# Reshaping a helical minibinder against a TfoX N-terminal domain-containing protein

The starting design is a 92-residue minibinder that lays its third and fourth helices against the target, a TfoX N-terminal domain-containing protein from Bacteroidota.

Target sequence: MTAAETQFDAMAQALEGAEDVTRGKLFGHPSLQVKGKAFALRYHDELVFKLGRSRVDDLLATHPEAVRFDPSGKGRAMKDWLHVPLSLGVDWLAWAESARKFVHDHA

Starting design: MSLEEKERELLRELRREAKEVGDAIEVFEKYYEKVMKSPESVKSLSILVQFLRLIDYALEKVKDEKKREILEDMAEAVAQLQDKIEEGDSNQ

The predicted pose of the binder on its target:
């Protein structure tokens, strides 16, 4: 298993206990969902979180390795979604819960 | 905004290959153009959720890399519209 697979599974196990989180797919990639909407993805060997535009802008300013998520690679990056390498080394579960709350509250 | 010819061709192929979802694909094709052309008329985000679920189902069935890219582009367009409508509903 890759580091991204391991971390994604850890987030899923921790959050599925909350009973409103399910596993699914988005863009063909494994996702965690709340109310049927994805809030986190495993995108190849990296992670993606739907944190909202304001939070994404703040994190881009302080984490140079992070980028806006551009699933097609064609420059149509999604403003609410942050794409990050595992090397960023942050509290992944806290970021996943923040993303879950954002999507839950905006659903 | 209307479906591009390559997207229409892909949807026709999927209807032939995945008969169990053929009716859903037909509904998607019929309403996709209306929704993308007049996004301000969308009353419920549920139709966009249904579009995304159908596209992800199609991605499970389609293995050809170029066809998958078309589906991924369609999914991105739907997700972008979903996010735009959510932004307009919640603030600004």
């Amino acid at each position: 298993m890759t580091a991204a697979e391991t971390q994604f599974d850890a987030m899923a196990q921790a959050l599925e206990g909350a009973e409103d989180v399910t596993r699914g797919k988005l863009f063909g990639h494994p996702s965690l969902q709340v109310k049927g909407k994805a809030f986190a993805l495993r995108y190849h060997d990296e992670l993606v979180f739907k944190l909202g535009r304001s939070r994404v802008d703040d994190l881009l300013a302080t984490h140079p390795e992070a980028v806006r998520f551009d699933p097609s690679g064609k420059g149509r990056a999604m403003k609410d979604w942050l794409h990050v390498p595992l090397s960023l080394g942050v509290d992944w579960l806290a970021w996943a819960e923040s993303a879950r709350k954002f999507v839950h509250d905006h659903a | 905004m209307s479906l591009e010819e390559k997207e229409r061709e892909l949807l026709r192929e999927l209807r032939r290959e995945a008969k169990e979802v053929g009716d859903a694909i037909e509904v998607f094709e019929k309403y996709y153009e209306k929704v993308m052309k007049s996004p301000e008329s969308v009353k419920s985000l549920s139709i966009l959720v249904q579009f995304l679920r159908l596209i992800d189902y199609a991605l499970e069935k389609v293995k050809d890399e170029k066809k998958r890219e078309i589906l991924e582009d369609m999914a991105e367009a739907v997700a972008q519209l979903q996010d735009k409508i959510e932004e307009g509903d919640s603030n600004q």

Binder residues from both helices gather around the target's Leu26 and Phe27, while acidic side chains along helix 4 pair with its lysines and arginines. All the structures and binding outcomes here are computed predictions, and none has been measured. Each variant is built on the running best and compared with it, and every replacement is in the binder.

## Alanine 75 to glycine, glutamine 80 to lysine, glutamate 86 to methionine

All three sit on helix 4. Ala75 rests on the target's Phe27, Gln80 touches Met78 and hydrogen-bonds to the Arg76 backbone, and Glu86 forms salt bridges with Lys37 and Lys50.

Predicted binding is much weaker, and the model cannot place the binder reliably. Glycine may loosen the helix and methionine cannot form salt bridges, but the effects are not separable.

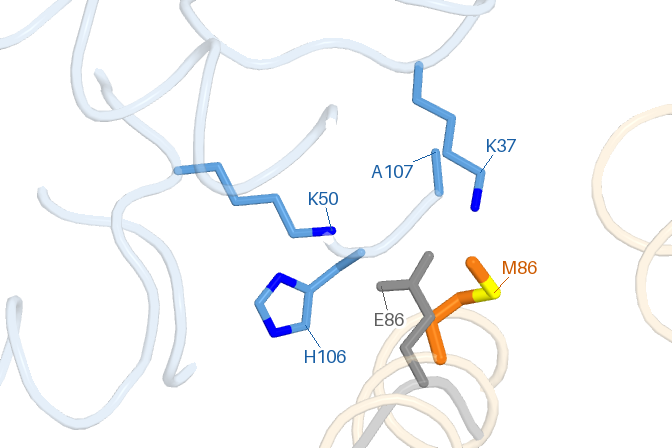
Glutamate 86 to methionine, overlaid on the earlier pose near Lys37 and Lys50, with the old side chain gray, the new one orange and target residues blue. Here and below, any dashes link polar atoms that lie close in one sampled model; a bond that most other predictions lack is treated as absent in the text.

## Leucine 52 to threonine, glutamate 69 to methionine, glutamate 86 to isoleucine

Leu52, on helix 3, lies against the target's Leu26. On helix 4, Glu69 pairs with target Lys74, and Glu86 with Lys37 and Lys50.

The combination is predicted to destabilize the complex severely, leaving no dependable pose. Removing acids from opposite ends of the helix 4 interface could explain this, as could shrinking the leucine.

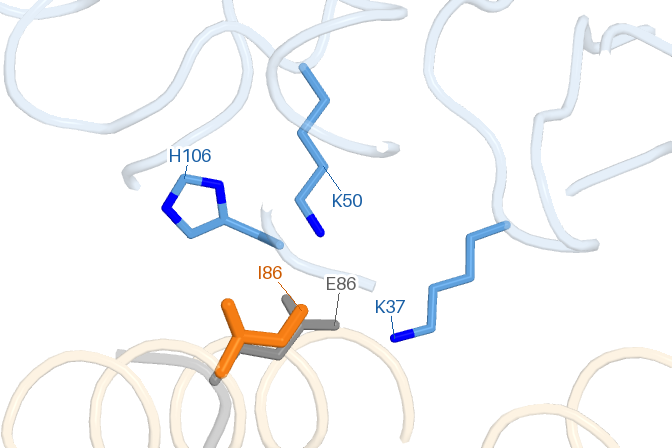
Glutamate 86 to isoleucine, overlaid on the earlier pose beside target Lys37, Lys50 and His106.

## Leucine 59 to tyrosine, glutamate 76 to leucine, aspartate 83 to glutamate

Leu59 touches the target's Phe27. Glu76 lies on target Pro71 near Asp70, hydrogen-bonds to Ser72 and pairs with Arg76. Asp83, near target Asp80, pairs with Lys50 and hydrogen-bonds to Trp81.

Predicted binding falls sharply, and the docking becomes uncertain. Leucine cannot make the polar interactions of Glu76, and tyrosine may crowd Phe27.

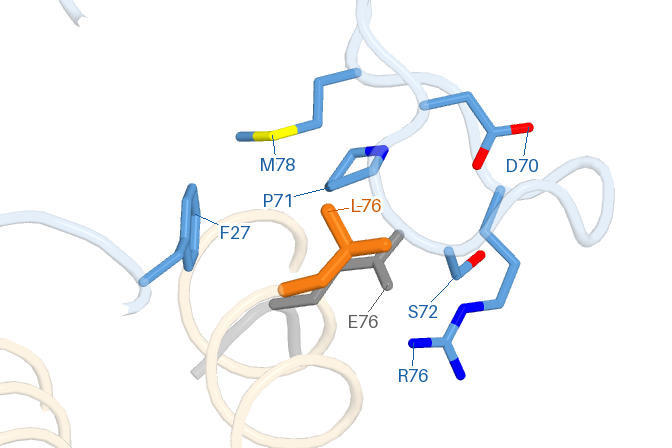
Glutamate 76 to leucine, with target Phe27, Pro71, Ser72 and Arg76.

## Alanine 79 to leucine

Ala79, in the middle of the helix 4 interface, touches only the target's Phe27.

The replacement is predicted to stabilize the complex, and the variant becomes the running best. Leu79 reaches target Leu26, Phe27, Met78 and Trp81, apparently filling a hydrophobic hollow that a methyl group leaves mostly empty. Burying such surface away from water is generally favorable. Nearby, binder Glu76 now meets Phe27, and Gln82 meets Lys37.

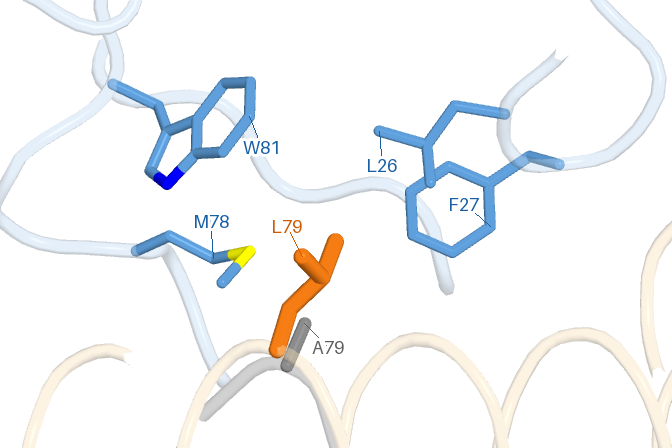
Alanine 79 to leucine among target Leu26, Phe27, Met78 and Trp81.

## Alanine 75 to lysine

Ala75 lies one helical turn from Leu79 and also faces the target's Phe27.

Predicted binding is far weaker, with no trustworthy placement. This replacement comes alone, so the loss is its own. The likely difficulty is fitting a long, charged side chain into a snug spot against an aromatic ring.

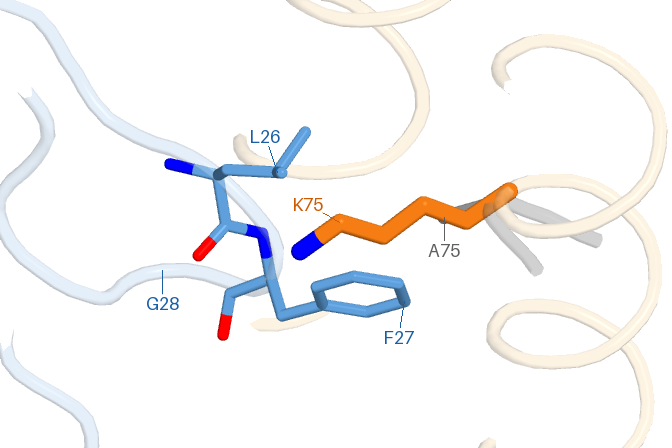
Alanine 75 to lysine, overlaid on the earlier pose by target Leu26, Phe27 and Gly28.

## Leucine 59 to alanine, aspartate 73 to serine, glutamate 76 to lysine

Leu59 covers part of the target's Phe27. Asp73 pairs with target Lys74 and Arg76, while Glu76 pairs with that same arginine and contacts Phe27, Pro71 and Ser72.

The variant is predicted to destabilize the complex greatly, and no clear pose emerges. One acid is removed and another reversed opposite a positively charged loop, which plausibly turns attraction into repulsion. Trimming Leu59 may add to the cost.

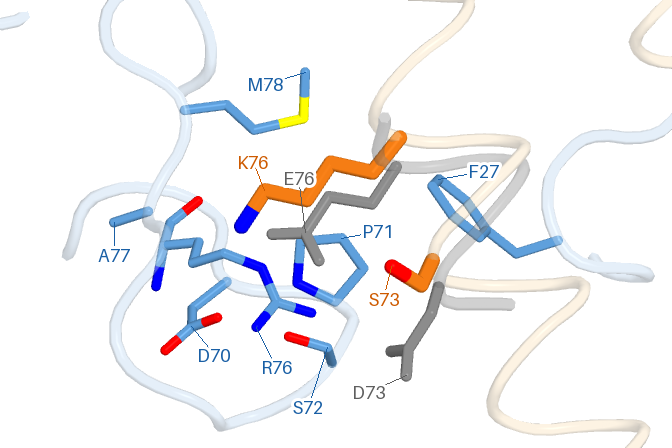
Glutamate 76 to lysine and aspartate 73 to serine, overlaid on the earlier pose near target Pro71, Ser72 and Arg76.

## Isoleucine 47 to phenylalanine, aspartate 56 to glutamate, glutamine 80 to arginine

Ile47 has no consistent target contact. Asp56, on helix 3, lies against target Lys25 and Leu26 and hydrogen-bonds to the backbone of Phe27 and Gly28. Gln80 engages target Met78 and the Arg76 backbone.

Predicted binding is stronger, and all three replacements enter the running best. Glu56 and Arg80 keep their predecessors' partners, Phe47 stays off the interface, and binder Glu76 moves away from target Asp70 and Ser72. The longer side chains may reach the backbone more comfortably, but the contacts do not show which replacement helps.

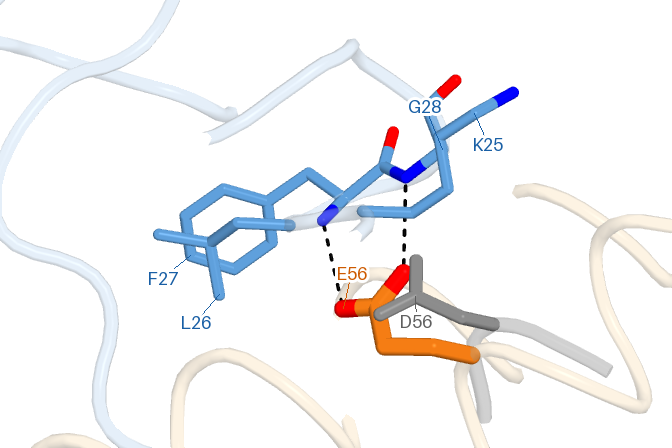
Aspartate 56 to glutamate beside target Lys25, Leu26, Phe27 and Gly28.

## Leucine 10 to valine, proline 39 to alanine, valine 49 to isoleucine

Leu10, in helix 1, and Pro39, in a loop, are off the interface. Val49, on helix 3, touches the target's Gly36 and Lys37.

Predicted binding is essentially unchanged, so the running best stays. Ile49 meets the same residues as valine, which suggests that the extra carbon is tolerated but adds little here.

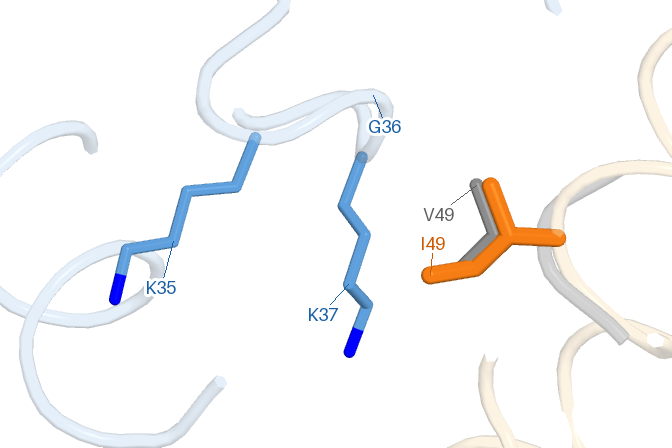
Valine 49 to isoleucine next to target Lys35, Gly36 and Lys37.

## Glutamate 76 to aspartate, glutamate 86 to asparagine, glutamate 87 to phenylalanine

Glu76 lies on the target's Phe27 and Pro71 and pairs with Arg76. Glu86 bridges target Lys37 and Lys50, and Glu87 only grazes Lys79.

Together these are predicted to destabilize the complex heavily, and the pose is unresolved. Aspartate keeps the charge at 76 but may fall short of its partners, while the other replacements each remove a charge.

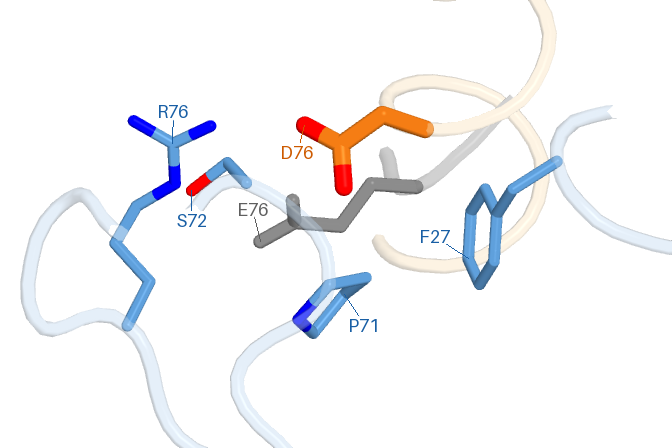
Glutamate 76 to aspartate, overlaid on the earlier pose with target Phe27, Pro71 and Arg76.

## Arginine 53 to methionine

The binder's Arg53, on helix 3, just brushes the target's Gly36.

Predicted binding is much weaker, and the binder has no reliable position. So slight a contact does not explain the loss. Arginine might instead support the binder's own structure or balance its nearby acids.

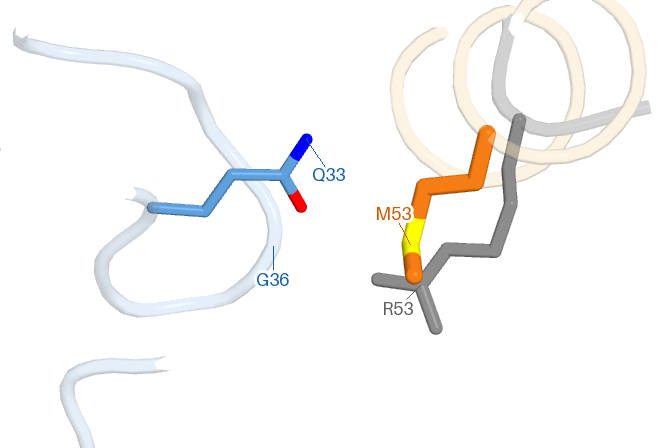
Arginine 53 to methionine, overlaid on the earlier pose near target Gln33 and Gly36.

## Arginine 53 to lysine, aspartate 83 to glutamate, glutamate 86 to aspartate

All three replacements preserve charge. Arg53 skims the target's Gly36, Asp83 pairs with Lys50, and Glu86 pairs with Lys37 and Lys50.

Predicted binding is weaker, although a pose persists. Lys53 grazes target Gln33 and Gly36, Glu83 keeps Lys50 and adds a hydrogen bond to Trp81, and Asp86 reaches only Lys37. Side-chain length therefore seems to matter as well as charge, though the responsible position is unclear.

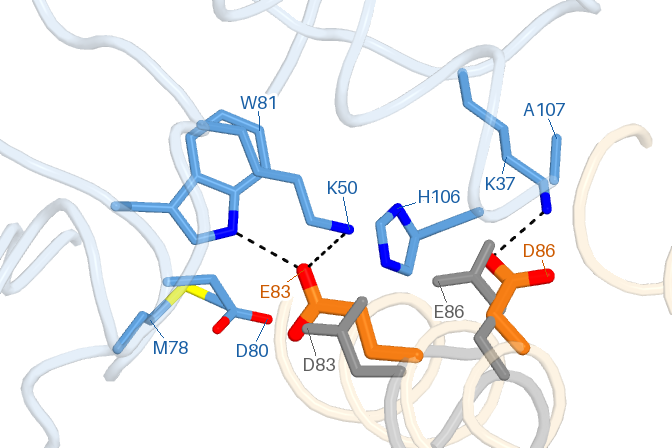
Aspartate 83 to glutamate and glutamate 86 to aspartate, with target Lys37, Lys50, Asp80 and Trp81.

## Glutamate 56 to isoleucine, arginine 80 to tyrosine, glutamate 86 to tyrosine

Glu56 hydrogen-bonds to the target backbone at Phe27 and Gly28, and Arg80 does so at Arg76. Glu86 pairs with target Lys37 and Lys50.

The predicted complex is strongly destabilized, with no convincing docking. Isoleucine's side chain cannot accept backbone hydrogen bonds, and the rigid, neutral tyrosines are probably poor substitutes for flexible charged residues.

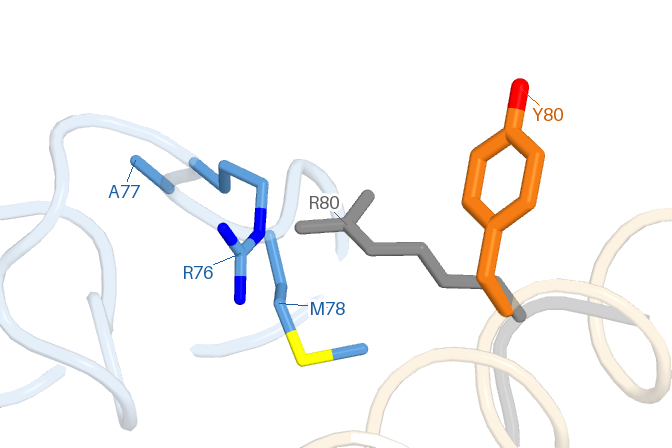
Arginine 80 to tyrosine, overlaid on the earlier pose beside target Arg76, Ala77 and Met78.

## Aspartate 73 to glutamate, alanine 75 to phenylalanine, glutamate 76 to leucine

Asp73 pairs with the target's Lys74 and Arg76, Ala75 faces Phe27, and Glu76 contacts Phe27, Pro71 and Arg76.

Predicted binding drops steeply, and the placement is again uncertain. Phenylalanine may be too bulky at 75, and leucine gives up the salt bridge at 76. Either could mask the effect of lengthening Asp73.

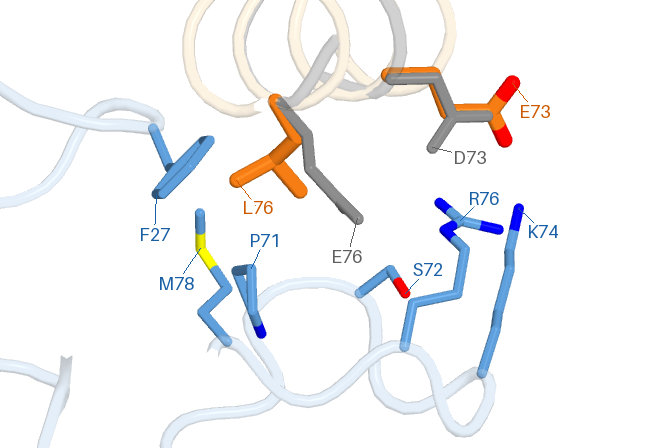
Glutamate 76 to leucine and aspartate 73 to glutamate, with target Phe27, Lys74 and Arg76.

## Valine 21 to serine, valine 49 to isoleucine, glutamate 72 to isoleucine

Val21 is in a loop off the interface. Val49 touches the target's Gly36 and Lys37, and Glu72, on helix 4, only skirts Phe27.

This variant is predicted to stabilize the complex and becomes the running best, carrying all three replacements. Ile72 settles against target Ser72, Ile49 keeps the same partners, and Ser21 makes no steady contact. Since Ile49 appeared earlier in a neutral variant, trading an unpaired charge for packing at 72 is the likeliest explanation, though it is not isolated.

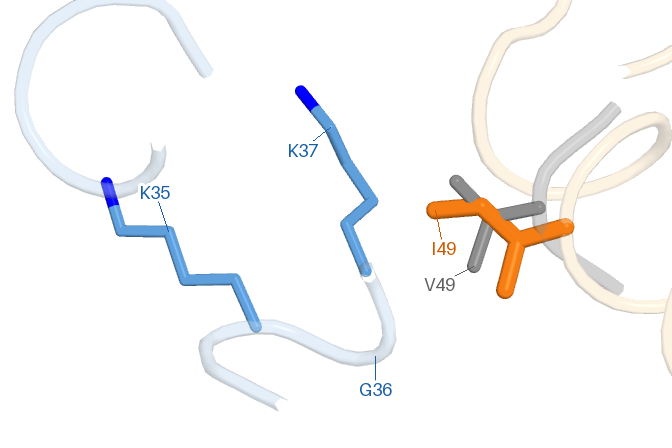
Valine 49 to isoleucine alongside target Lys35, Gly36 and Lys37.

## Leucine 10 to valine, glutamate 26 to lysine, aspartate 89 to alanine

These residues lie in helix 1, helix 2 and the tail, and none consistently touches the target.

Predicted binding stays about level, and the replacements are not kept. The new side chains also remain off the interface, presumably why even a charge reversal matters little.

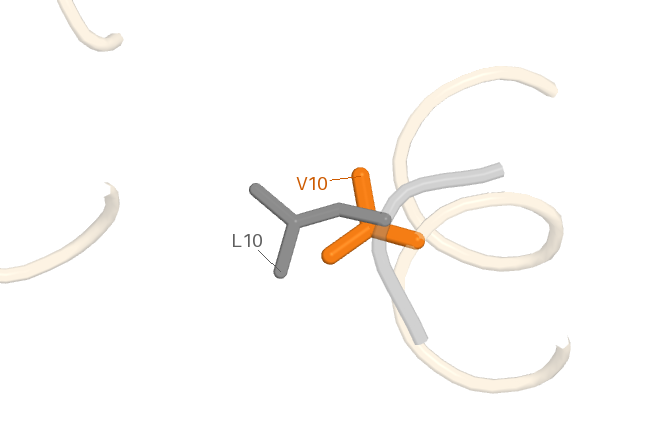
Leucine 10 to valine, with no target residue close enough to draw.

## Glutamate 56 to methionine, isoleucine 72 to glutamine, glutamate 76 to phenylalanine

Glu56 holds the target backbone at Phe27 and Gly28, Ile72 touches Ser72, and Glu76 pairs with Arg76 while lying on Phe27 and Pro71.

Predicted binding is far weaker, and the binder shifts. Phe76 contacts target Phe27, His29, Phe69, Pro71 and Met78, and Gln72 hydrogen-bonds to the Phe27 backbone. However, Met56 retains only packing on Phe27, binder Ile49 leaves Gly36 and Lys37, and neither position 73 nor 76 pairs with target Arg76. The new aromatic packing apparently cannot repay those losses.

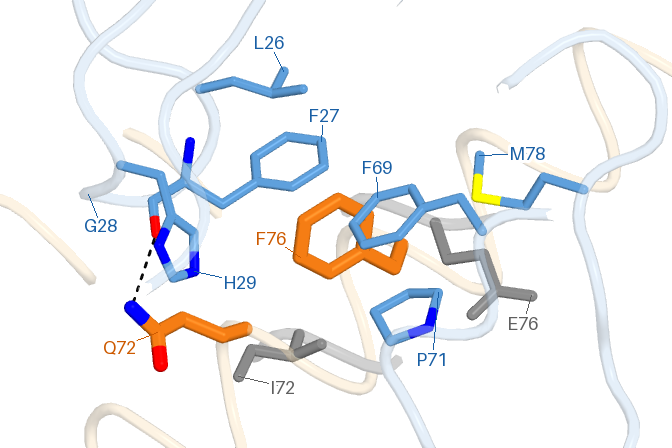
Glutamate 76 to phenylalanine and isoleucine 72 to glutamine among target Phe27, His29, Phe69, Pro71 and Met78.

## Glutamate 69 to tyrosine, aspartate 73 to glutamate, glutamate 86 to tryptophan

Glu69 pairs with the target's Lys74, Asp73 with Lys74 and Arg76, and Glu86 now with Lys37 alone.

The set is predicted to destabilize the complex profoundly, and no pose can be trusted. Aromatic rings can interact with lysines, but here they probably cannot replace the salt bridges.

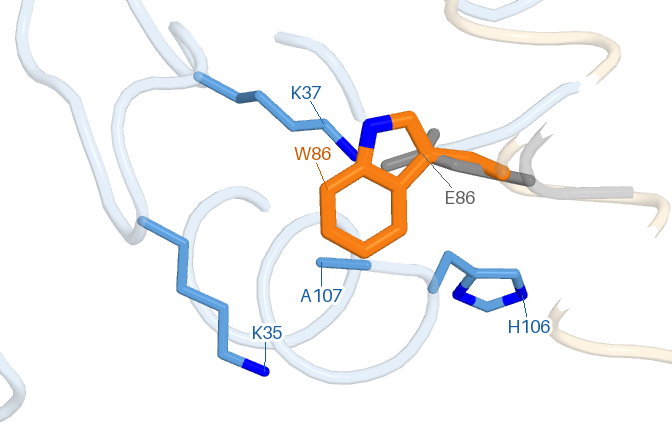
Glutamate 86 to tryptophan, overlaid on the earlier pose near target Lys35, Lys37 and His106.

## Leucine 3 to glutamate, serine 38 to methionine, glutamate 40 to lysine

Leu3 is in helix 1, while Ser38 and Glu40 occupy a loop. None has a lasting target contact.

Predicted binding hardly moves, and the running best stands. The new residues make no steady contact either, which likely accounts for the indifference.

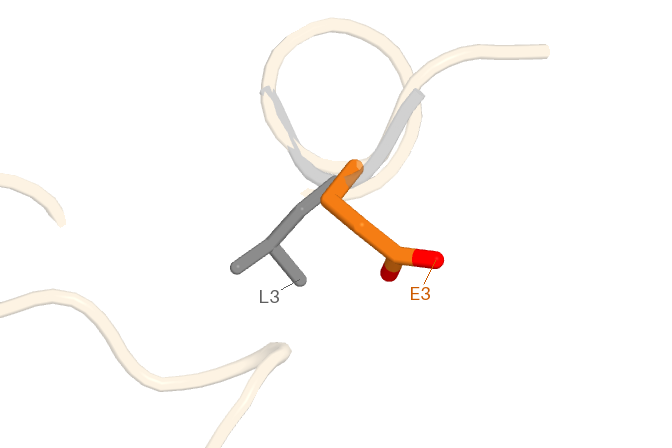
Leucine 3 to glutamate, with no target residue near enough to be shown.

## The final design and what the target wants

The best design overall carries Ser21, Phe47, Ile49, Glu56, Ile72, Leu79 and Arg80. Its predicted binding is far stronger than the starting design's, and its interface is modelled with confidence.

Final design: MSLEEKERELLRELRREAKESGDAIEVFEKYYEKVMKSPESVKSLSFLIQFLRLIEYALEKVKDEKKREILIDMAEAVLRLQDKIEEGDSNQ

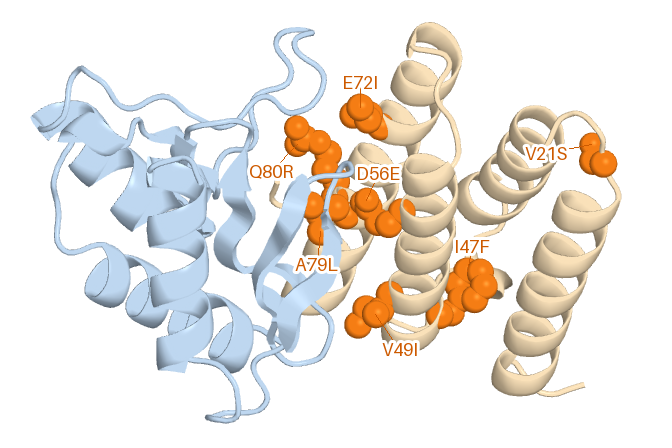
The final complex, with the target pale blue, the binder pale orange and side chains that differ from the start as orange spheres.

The predictions favor a hydrophobic center around the target's Phe27. The clearest gain is leucine at binder position 79, which also reaches Leu26, Met78 and Trp81. Leu59 and a small alanine at 75 complete this patch, with isoleucines at 49 and 72 on its flanks.

Around that center, they favor an acid at 56 for the target's Phe27 and Gly28 backbone, and a long polar side chain such as arginine at 80 for the Arg76 backbone. Binder Glu69, Asp73 and Glu76 complement the loop bearing target Lys74 and Arg76, while Asp83 and Glu86 answer Lys50 and Lys37.

The predictions argue against lysine at 75, methionine in place of Arg53, and exchanging the paired acids for hydrophobic or basic residues, although that last lesson rests on combined replacements. Added bulk is best supported where there is a nonpolar hollow to fill and the surrounding polar contacts are preserved.